# Swaps in a minibinder against an archaeal DUF3892 domain-containing protein

The target was a DUF3892 domain-containing protein from Archaea.

Target sequence: MAKWADYLISEVKYGKNHLIEEVKFHTDVDGVISEPKMVDRSQIAHNVKNGKTYRIIFHSLKGWKLGNLINVLRVSGDYFIRIDKNKVDRDFLGQIPEF

Starting binder sequence: QSISEFYMQILTAGKALTDFFAERGDKKKEEAYSNLYNLVKNKDDAGIRRFFKDNKKTIKETYDQVKSTYEGKDDPSLIHIAEALLEGAEVFGQ

Co-folded model of the target and the binder:
Amino acid sequence: MAKWADYLISEVKYGKNHLIEEVKFHTDVDGVISEPKMVDRSQIAHNVKNGKTYRIIFHSLKGWKLGNLINVLRVSGDYFIRIDKNKVDRDFLGQIPEF
Amino acid sequence: QSISEFYMQILTAGKALTDFFAERGDKKKEEAYSNLYNLVKNKDDAGIRRFFKDNKKTIKETYDQVKSTYEGKDDPSLIHIAEALLEGAEVFGQ
Repeated sequence: MAKWADYLISEVKYGKNHLIEEVKFHTDVDGVISEPKMVDRSQIAHNVKNGKTYRIIFHSLKGWKLGNLINVLRVSGDYFIRIDKNKVDRDFLGQIPEF
Repeated sequence: QSISEFYMQILTAGKALTDFFAERGDKKKEEAYSNLYNLVKNKDDAGIRRFFKDNKKTIKETYDQVKSTYEGKDDPSLIHIAEALLEGAEVFGQ
């Protein structure tokens, strides 16, 4: 498969209680990773609920490298966005740049 | 775009590696990556290039140790961070 995911996250801004405020995301446009756009937490959760995939990407000297799939984990009527499957009350996208 | 601007994206990486080695009591590597963090933060391009020239062995050891620790774990972020530094050593450490 040439496409890594529907959306690719390169940077994160955390807000209150270590929940995502916004991310910088990209799309795969004919094999080329787009310039970043911003999207907020609720939109990420909405897109995942509607069957879209998000993955982390890492910028390197050799271009982009693929990272983990993003999970939206439901905990007692709340949700959390994580690269792992730990049901804790914080978001976490790994050690990617923060803006 | 300067080398420091390129590595600004890995500024968090420098801190993460410092913490990794602090937890393990490796004061030499802890100091090395604390220094790298400050070089990137201060936009010291010459210092960053010198770091990659002077620390090729340390960076290789870091990659091996981080990979051994986190390979197969849920969060491979630190492996990617160490890999980026290894790439920097290849490019700037000639």

All complexes were modeled, and the binding outcomes drawn from them are predictions rather than measurements.

## 1. S77W and H80F

The swaps S77W and H80F, in binder helix 4, were together expected to reduce affinity. Neither the start nor this more aromatic mutant could be placed reliably on the target, so contacts offered no explanation. The start remained the current lead.

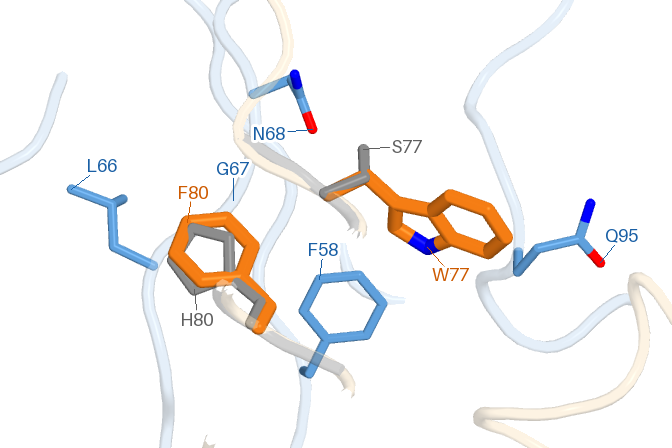
S77W and H80F near target Phe58, Leu66 and Gln95, with the old binder laid onto the new pose (old side chains gray, new ones orange, target residues blue). These views use one predicted model apiece and draw its polar contacts as dashes; the description keeps to bonds found in a majority of the models.

## 2. F6I

Predicted affinity fell with F6I, which replaced an aromatic ring in helix 1 with a smaller, β-branched side chain. The binding geometry stayed uncertain, so the loss could not be traced to a contact.

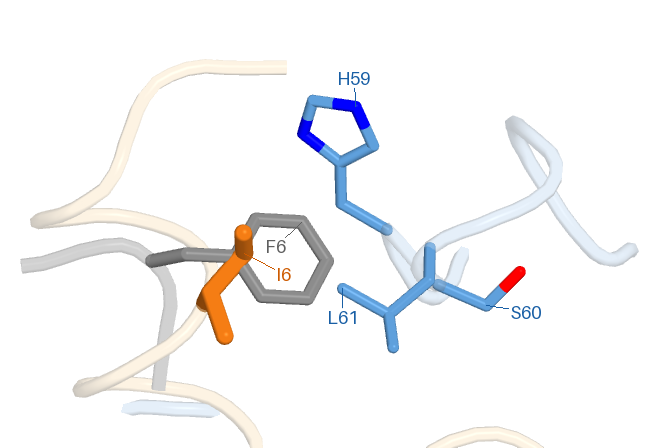
F6I beside target His59, Ser60 and Leu61.

## 3. I10Y

With I10Y, in helix 1, predicted affinity rose sharply, and this mutant became the current lead. The binder now took a well-defined position, although Tyr10 only grazed target Leu61. So slight a contact hardly explained the gain; the ring may have helped indirectly, by organizing the binding surface.

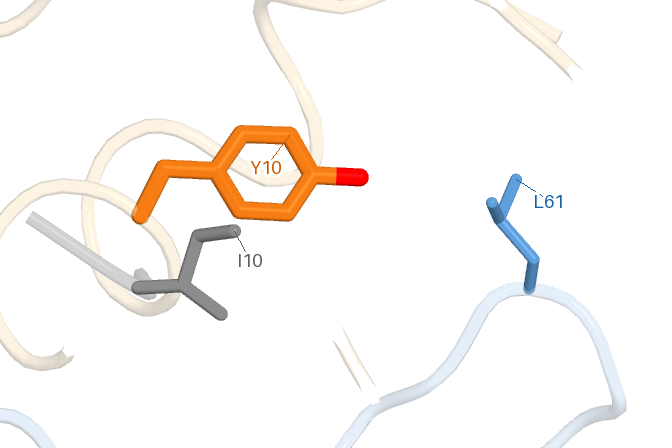
I10Y beside target Leu61.

## 4. A16N and E87W

The mutant carrying A16N and E87W came out far behind in the prediction. In the current lead, Ala16 of helix 1 rested against target Gln95. Glu87 of helix 4 lay against target Leu61 and Lys62, hydrogen-bonded to the Leu61 backbone and formed a salt bridge with Lys65. The mutant had no reliable placement. Tryptophan cannot reproduce a carboxylate's bonds, and asparagine suits helices less than alanine, so either swap could have contributed.

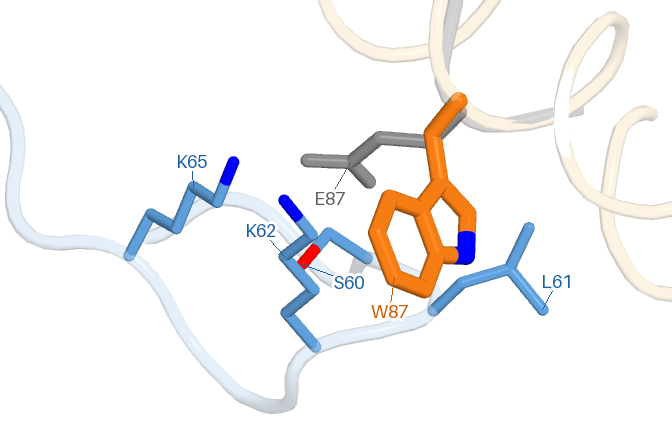
E87W laid onto the earlier design's pose, with target Ser60, Leu61, Lys62 and Lys65.

## 5. L78M

L78M, in helix 4, was predicted to be neutral and was not kept. Methionine lay against target Gln95 as leucine had, suggesting that either nonpolar chain served, although binder Glu87 lost its hydrogen bond to the target Leu61 backbone.

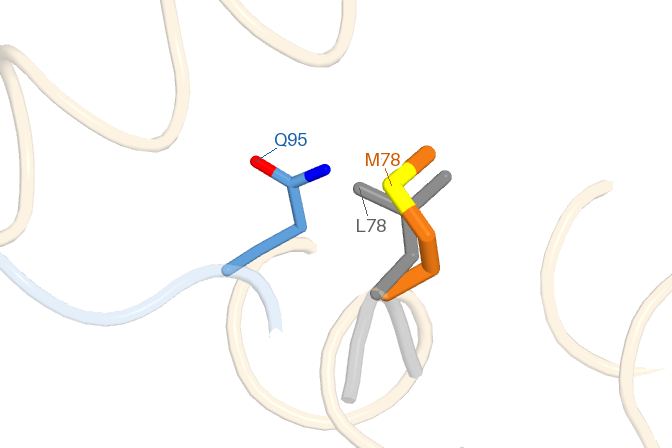
L78M beside target Gln95.

## 6. F92R

Predicted affinity was much lower after F92R in binder helix 4. Arginine still met target Leu61, and binder Gln9 and Glu87 gained contacts, so the contacts alone did not explain the drop. A charged group was probably a poor substitute for a ring beside this hydrophobic target residue.

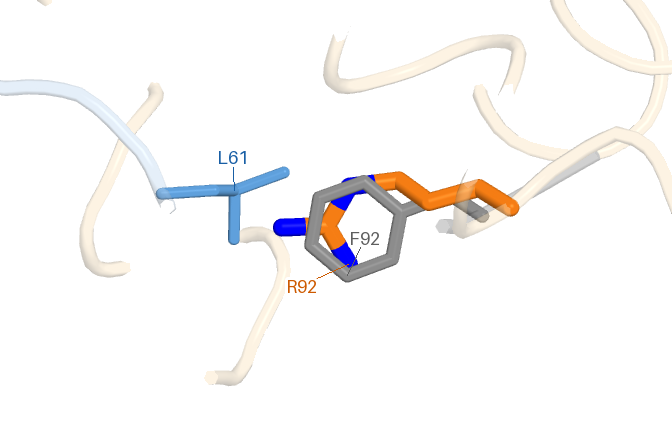
F92R beside target Leu61.

## 7. M8P

M8P was expected to enhance affinity and joined I10Y in the current lead. Like methionine, Pro8 sat against target Pro97, while binder Glu5 gained a hydrogen bond to target His59. Proline usually disrupts helices, but here it may have adjusted helix 1 to fit the target.

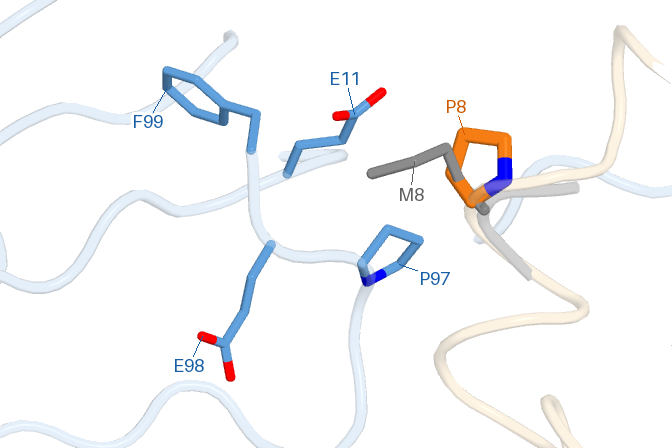
M8P with target Glu11, Pro97, Glu98 and Phe99.

## 8. F6S and H80F

Together, F6S and H80F were predicted to be strongly deleterious. Binder Phe6 had covered target His59, Ser60 and Leu61, whereas serine scarcely reached His59. Neighboring contacts shifted, and binder Glu5 lost His59. Phe80 met target Phe58 as histidine had. Lost packing at position 6 was a plausible cause, though this mutant did not separate the swaps.

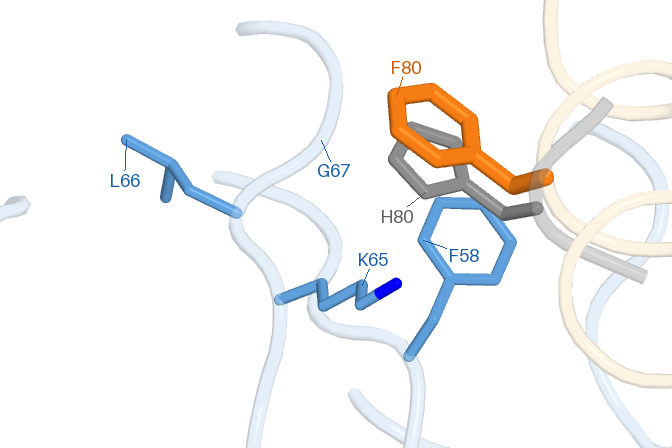
H80F with target Phe58, Lys65, Leu66 and Gly67.

## 9. F6A

F6A alone made predicted affinity fall steeply. Alanine gave up target Ser60 and Leu61 and only brushed His59, which binder Glu5 again released. New contacts from binder Tyr7 and Gln9 apparently could not compensate, suggesting that this stretch of the target needed hydrophobic bulk at position 6.

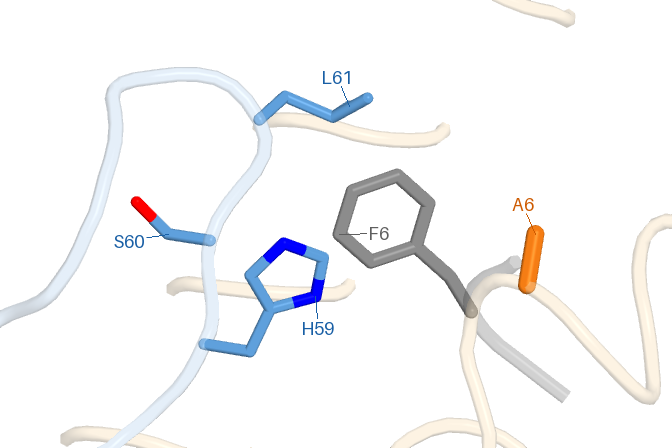
F6A beside target His59, Ser60 and Leu61.

## 10. E90Q

E90Q left predicted affinity essentially unchanged and was not retained. Glu90, in helix 4, had only skimmed target Lys62, and glutamine made no lasting contact, so this charge appeared dispensable.

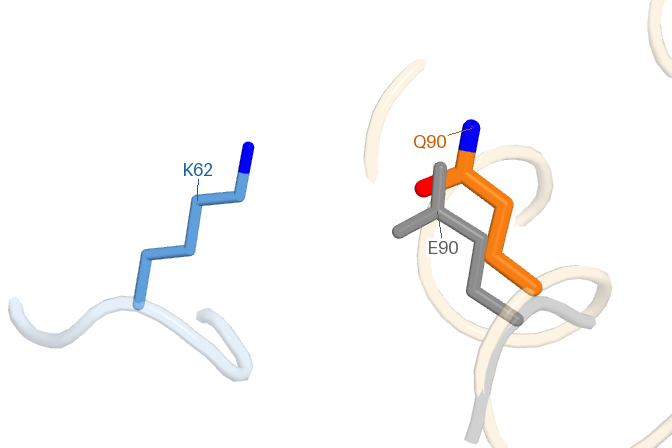
E90Q near target Lys62.

## 11. E83A

The E83A mutant came out level with the current lead in the prediction and was set aside. Alanine removed a salt bridge from helix 4 to target Lys65. That bridge may have been redundant, since binder Glu87 paired with the same lysine.

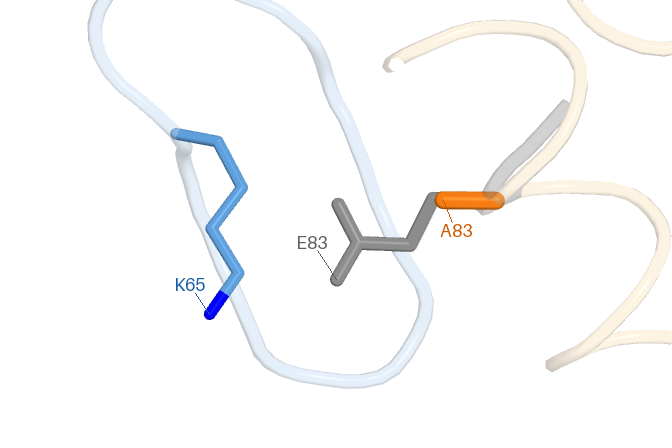
E83A near target Lys65.

## 12. F6L and D75M

Combining F6L with D75M was expected to reduce affinity. Leu6 kept target Ser60 and Leu61 but lost His59, as did binder Glu5. In the binder loop before helix 4, Asp75 had touched target Ile83, whereas methionine met target Phe92. This mutant alone could not show which swap was responsible.

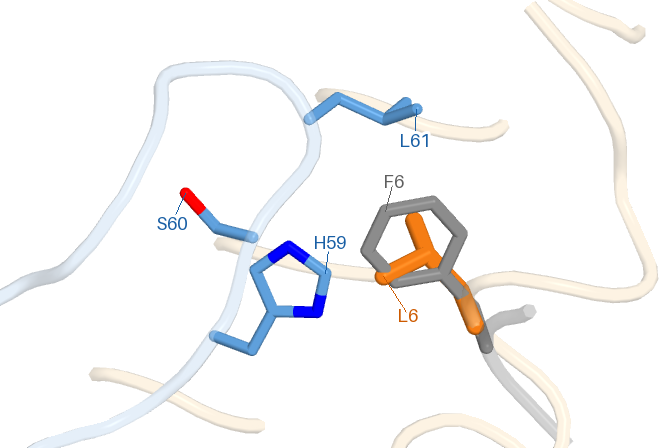
F6L beside target His59, Ser60 and Leu61.

## 13. E87T

Predicted affinity was lower with E87T. Threonine still lay against target Leu61 and Lys62, but lost the hydrogen bonds to Ser60 and the Leu61 backbone, along with the Lys65 salt bridge. Packing alone seemed insufficient: glutamate probably supplied the reach and charge to engage both this target loop and the adjoining strand.

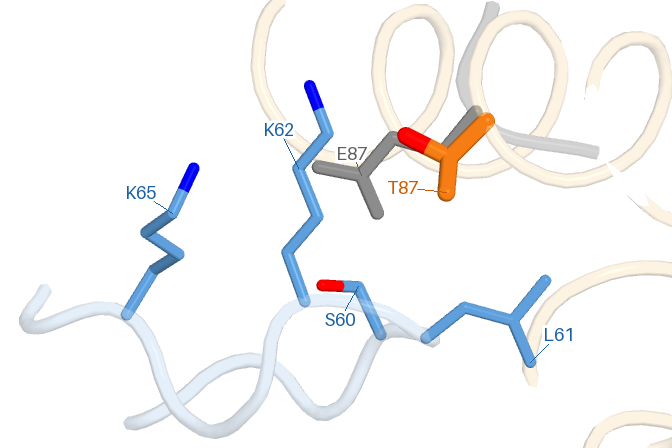
E87T with target Ser60, Leu61, Lys62 and Lys65.

## 14. D75E and H80R

The pair D75E and H80R was predicted to be neutral and was not adopted. The longer Glu75 kept target Ile83 and also reached target Phe92. Arg80 retained target Phe58 and hydrogen-bonded to the Leu66 backbone, but brought positive charge close to Lys65. Repulsion and lost packing elsewhere may have offset the gains.

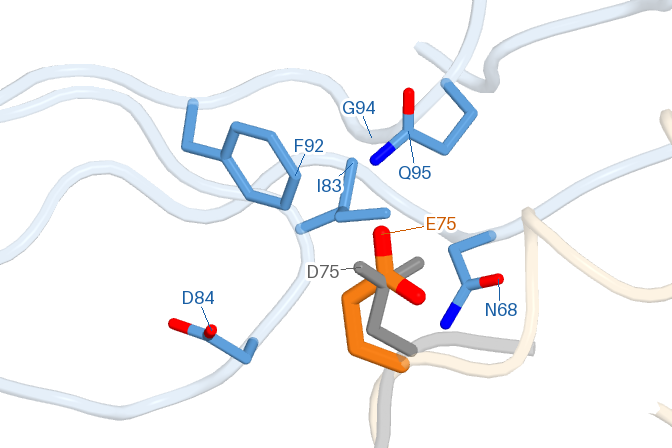
D75E with target Asn68, Ile83, Asp84 and Phe92.

## 15. T12W

T12W made little difference to predicted affinity, and the current lead stood. In helix 1, Thr12 had touched target Ile96; tryptophan spanned Gln95 through Glu98 and hydrogen-bonded to Gln95. Binder Ala16, Asp74 and Pro76 lost contacts, however, so the large ring may merely have redistributed the packing.

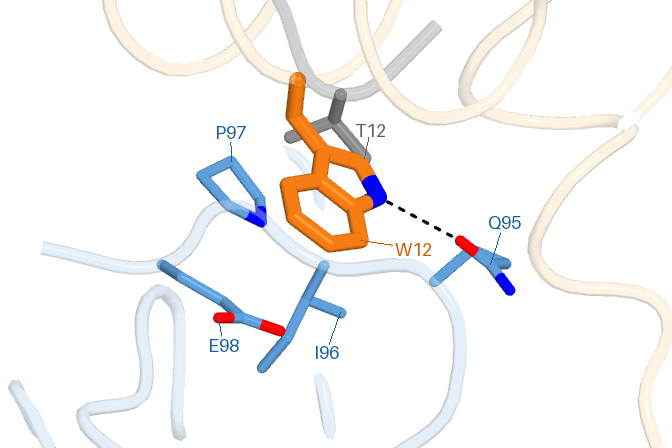
T12W with target Gln95, Ile96, Pro97 and Glu98.

## 16. F6L

On its own, F6L was predicted to be neutral and was not carried forward. Leucine lost target His59 but held Ser60 and Leu61, apparently the more important contacts. Isoleucine had fared worse, perhaps through its different branching, though in the starting background. The result also implicated D75M in the predicted loss of mutant 12.

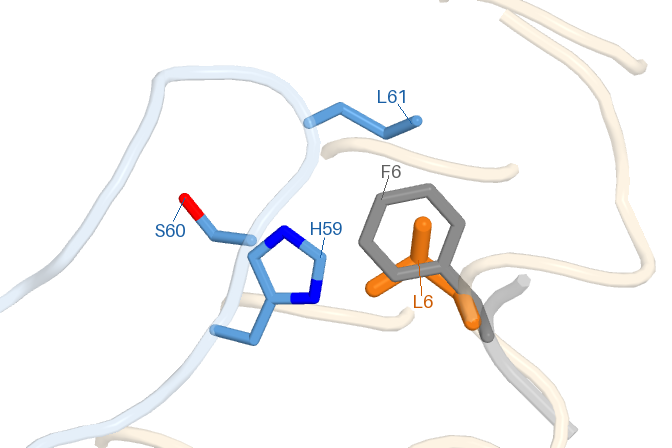
F6L with target His59, Ser60 and Leu61.

## 17. E5A and D75Y

Predicted affinity fell markedly when E5A was paired with D75Y. Ala5 lost glutamate's packing and hydrogen bond with target His59, while Tyr75 traded target Ile83 for target Phe92. That trade echoed D75M and hinted that the binder loop preferred an acidic residue here, but neither swap was tested alone.

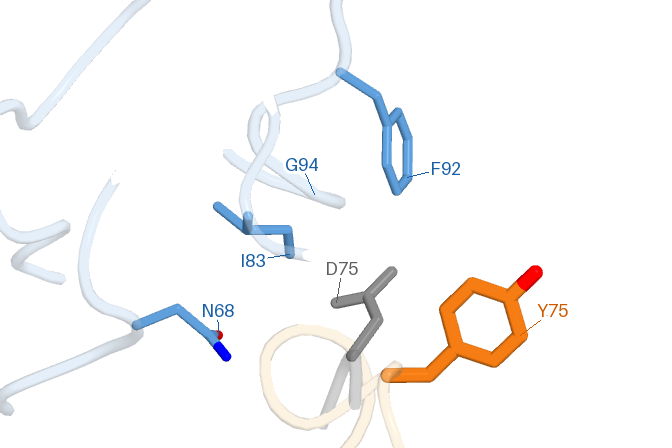
D75Y with target Asn68, Ile83, Phe92 and Gly94.

## 18. P76D and I81N

The mutant with P76D and I81N came out ahead in the prediction and became the current lead. In helix 4, Ile81 had rested against target Gln95, whereas asparagine hydrogen-bonded to its backbone. In the binder loop, Asp76 touched target Asn68 more lightly than proline had, and Asp75 gained contact with target Phe92. An amide may have suited the target's exposed loop backbone, but neither swap could be credited separately.

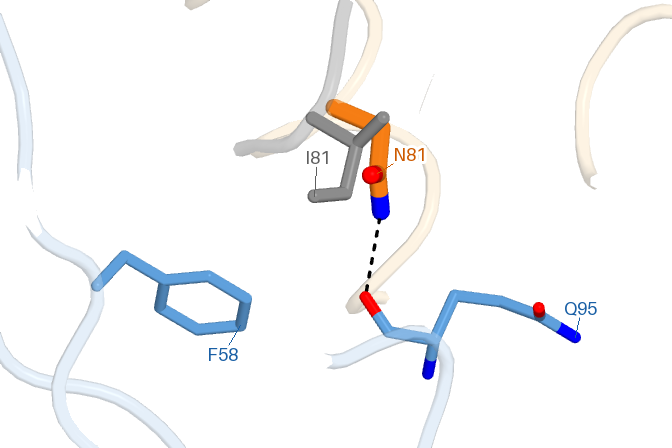
I81N with target Phe58 and Gln95.

## The final design and the target's preferences

Mutant 18 was the best design overall. It carried M8P, I10Y, P76D and I81N, and its predicted affinity was far higher than that of the start, with a confidently modeled interface.

Final binder sequence: QSISEFYPQYLTAGKALTDFFAERGDKKKEEAYSNLYNLVKNKDDAGIRRFFKDNKKTIKETYDQVKSTYEGKDDDSLIHNAEALLEGAEVFGQ

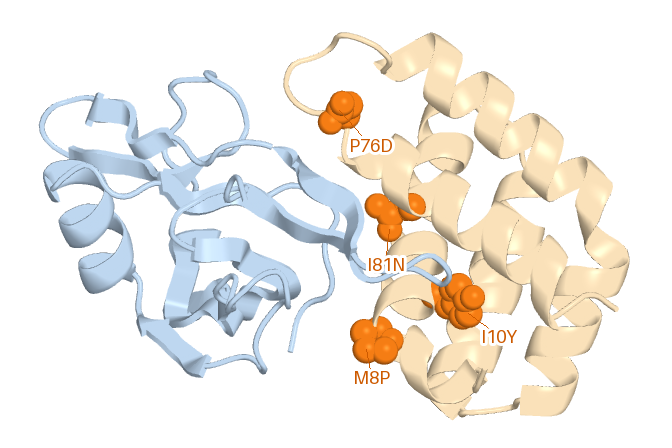
The whole final complex, with the target pale blue, the binder pale orange and side chains that differ from the start as orange spheres.

The predictions favored hydrophobic bulk around target Leu61: phenylalanine or leucine at binder position 6 and phenylalanine at 92, with tyrosine at 10 despite its slight contact. They also favored glutamate at binder position 87, linking the target Leu61 backbone and Lys65. Along target Gln95 to Pro97, they preferred binder Pro8 and, as a pair with Asp76, Asn81, which joined binder Ser77 in hydrogen-bonding to the Gln95 backbone.

The predictions argued against small residues at binder position 6, arginine at 92, loss of the carboxylate at 87 and, less certainly, large uncharged residues at 75. The charges at 83 and 90 were individually dispensable, and extra bulk at 12 brought no predicted benefit.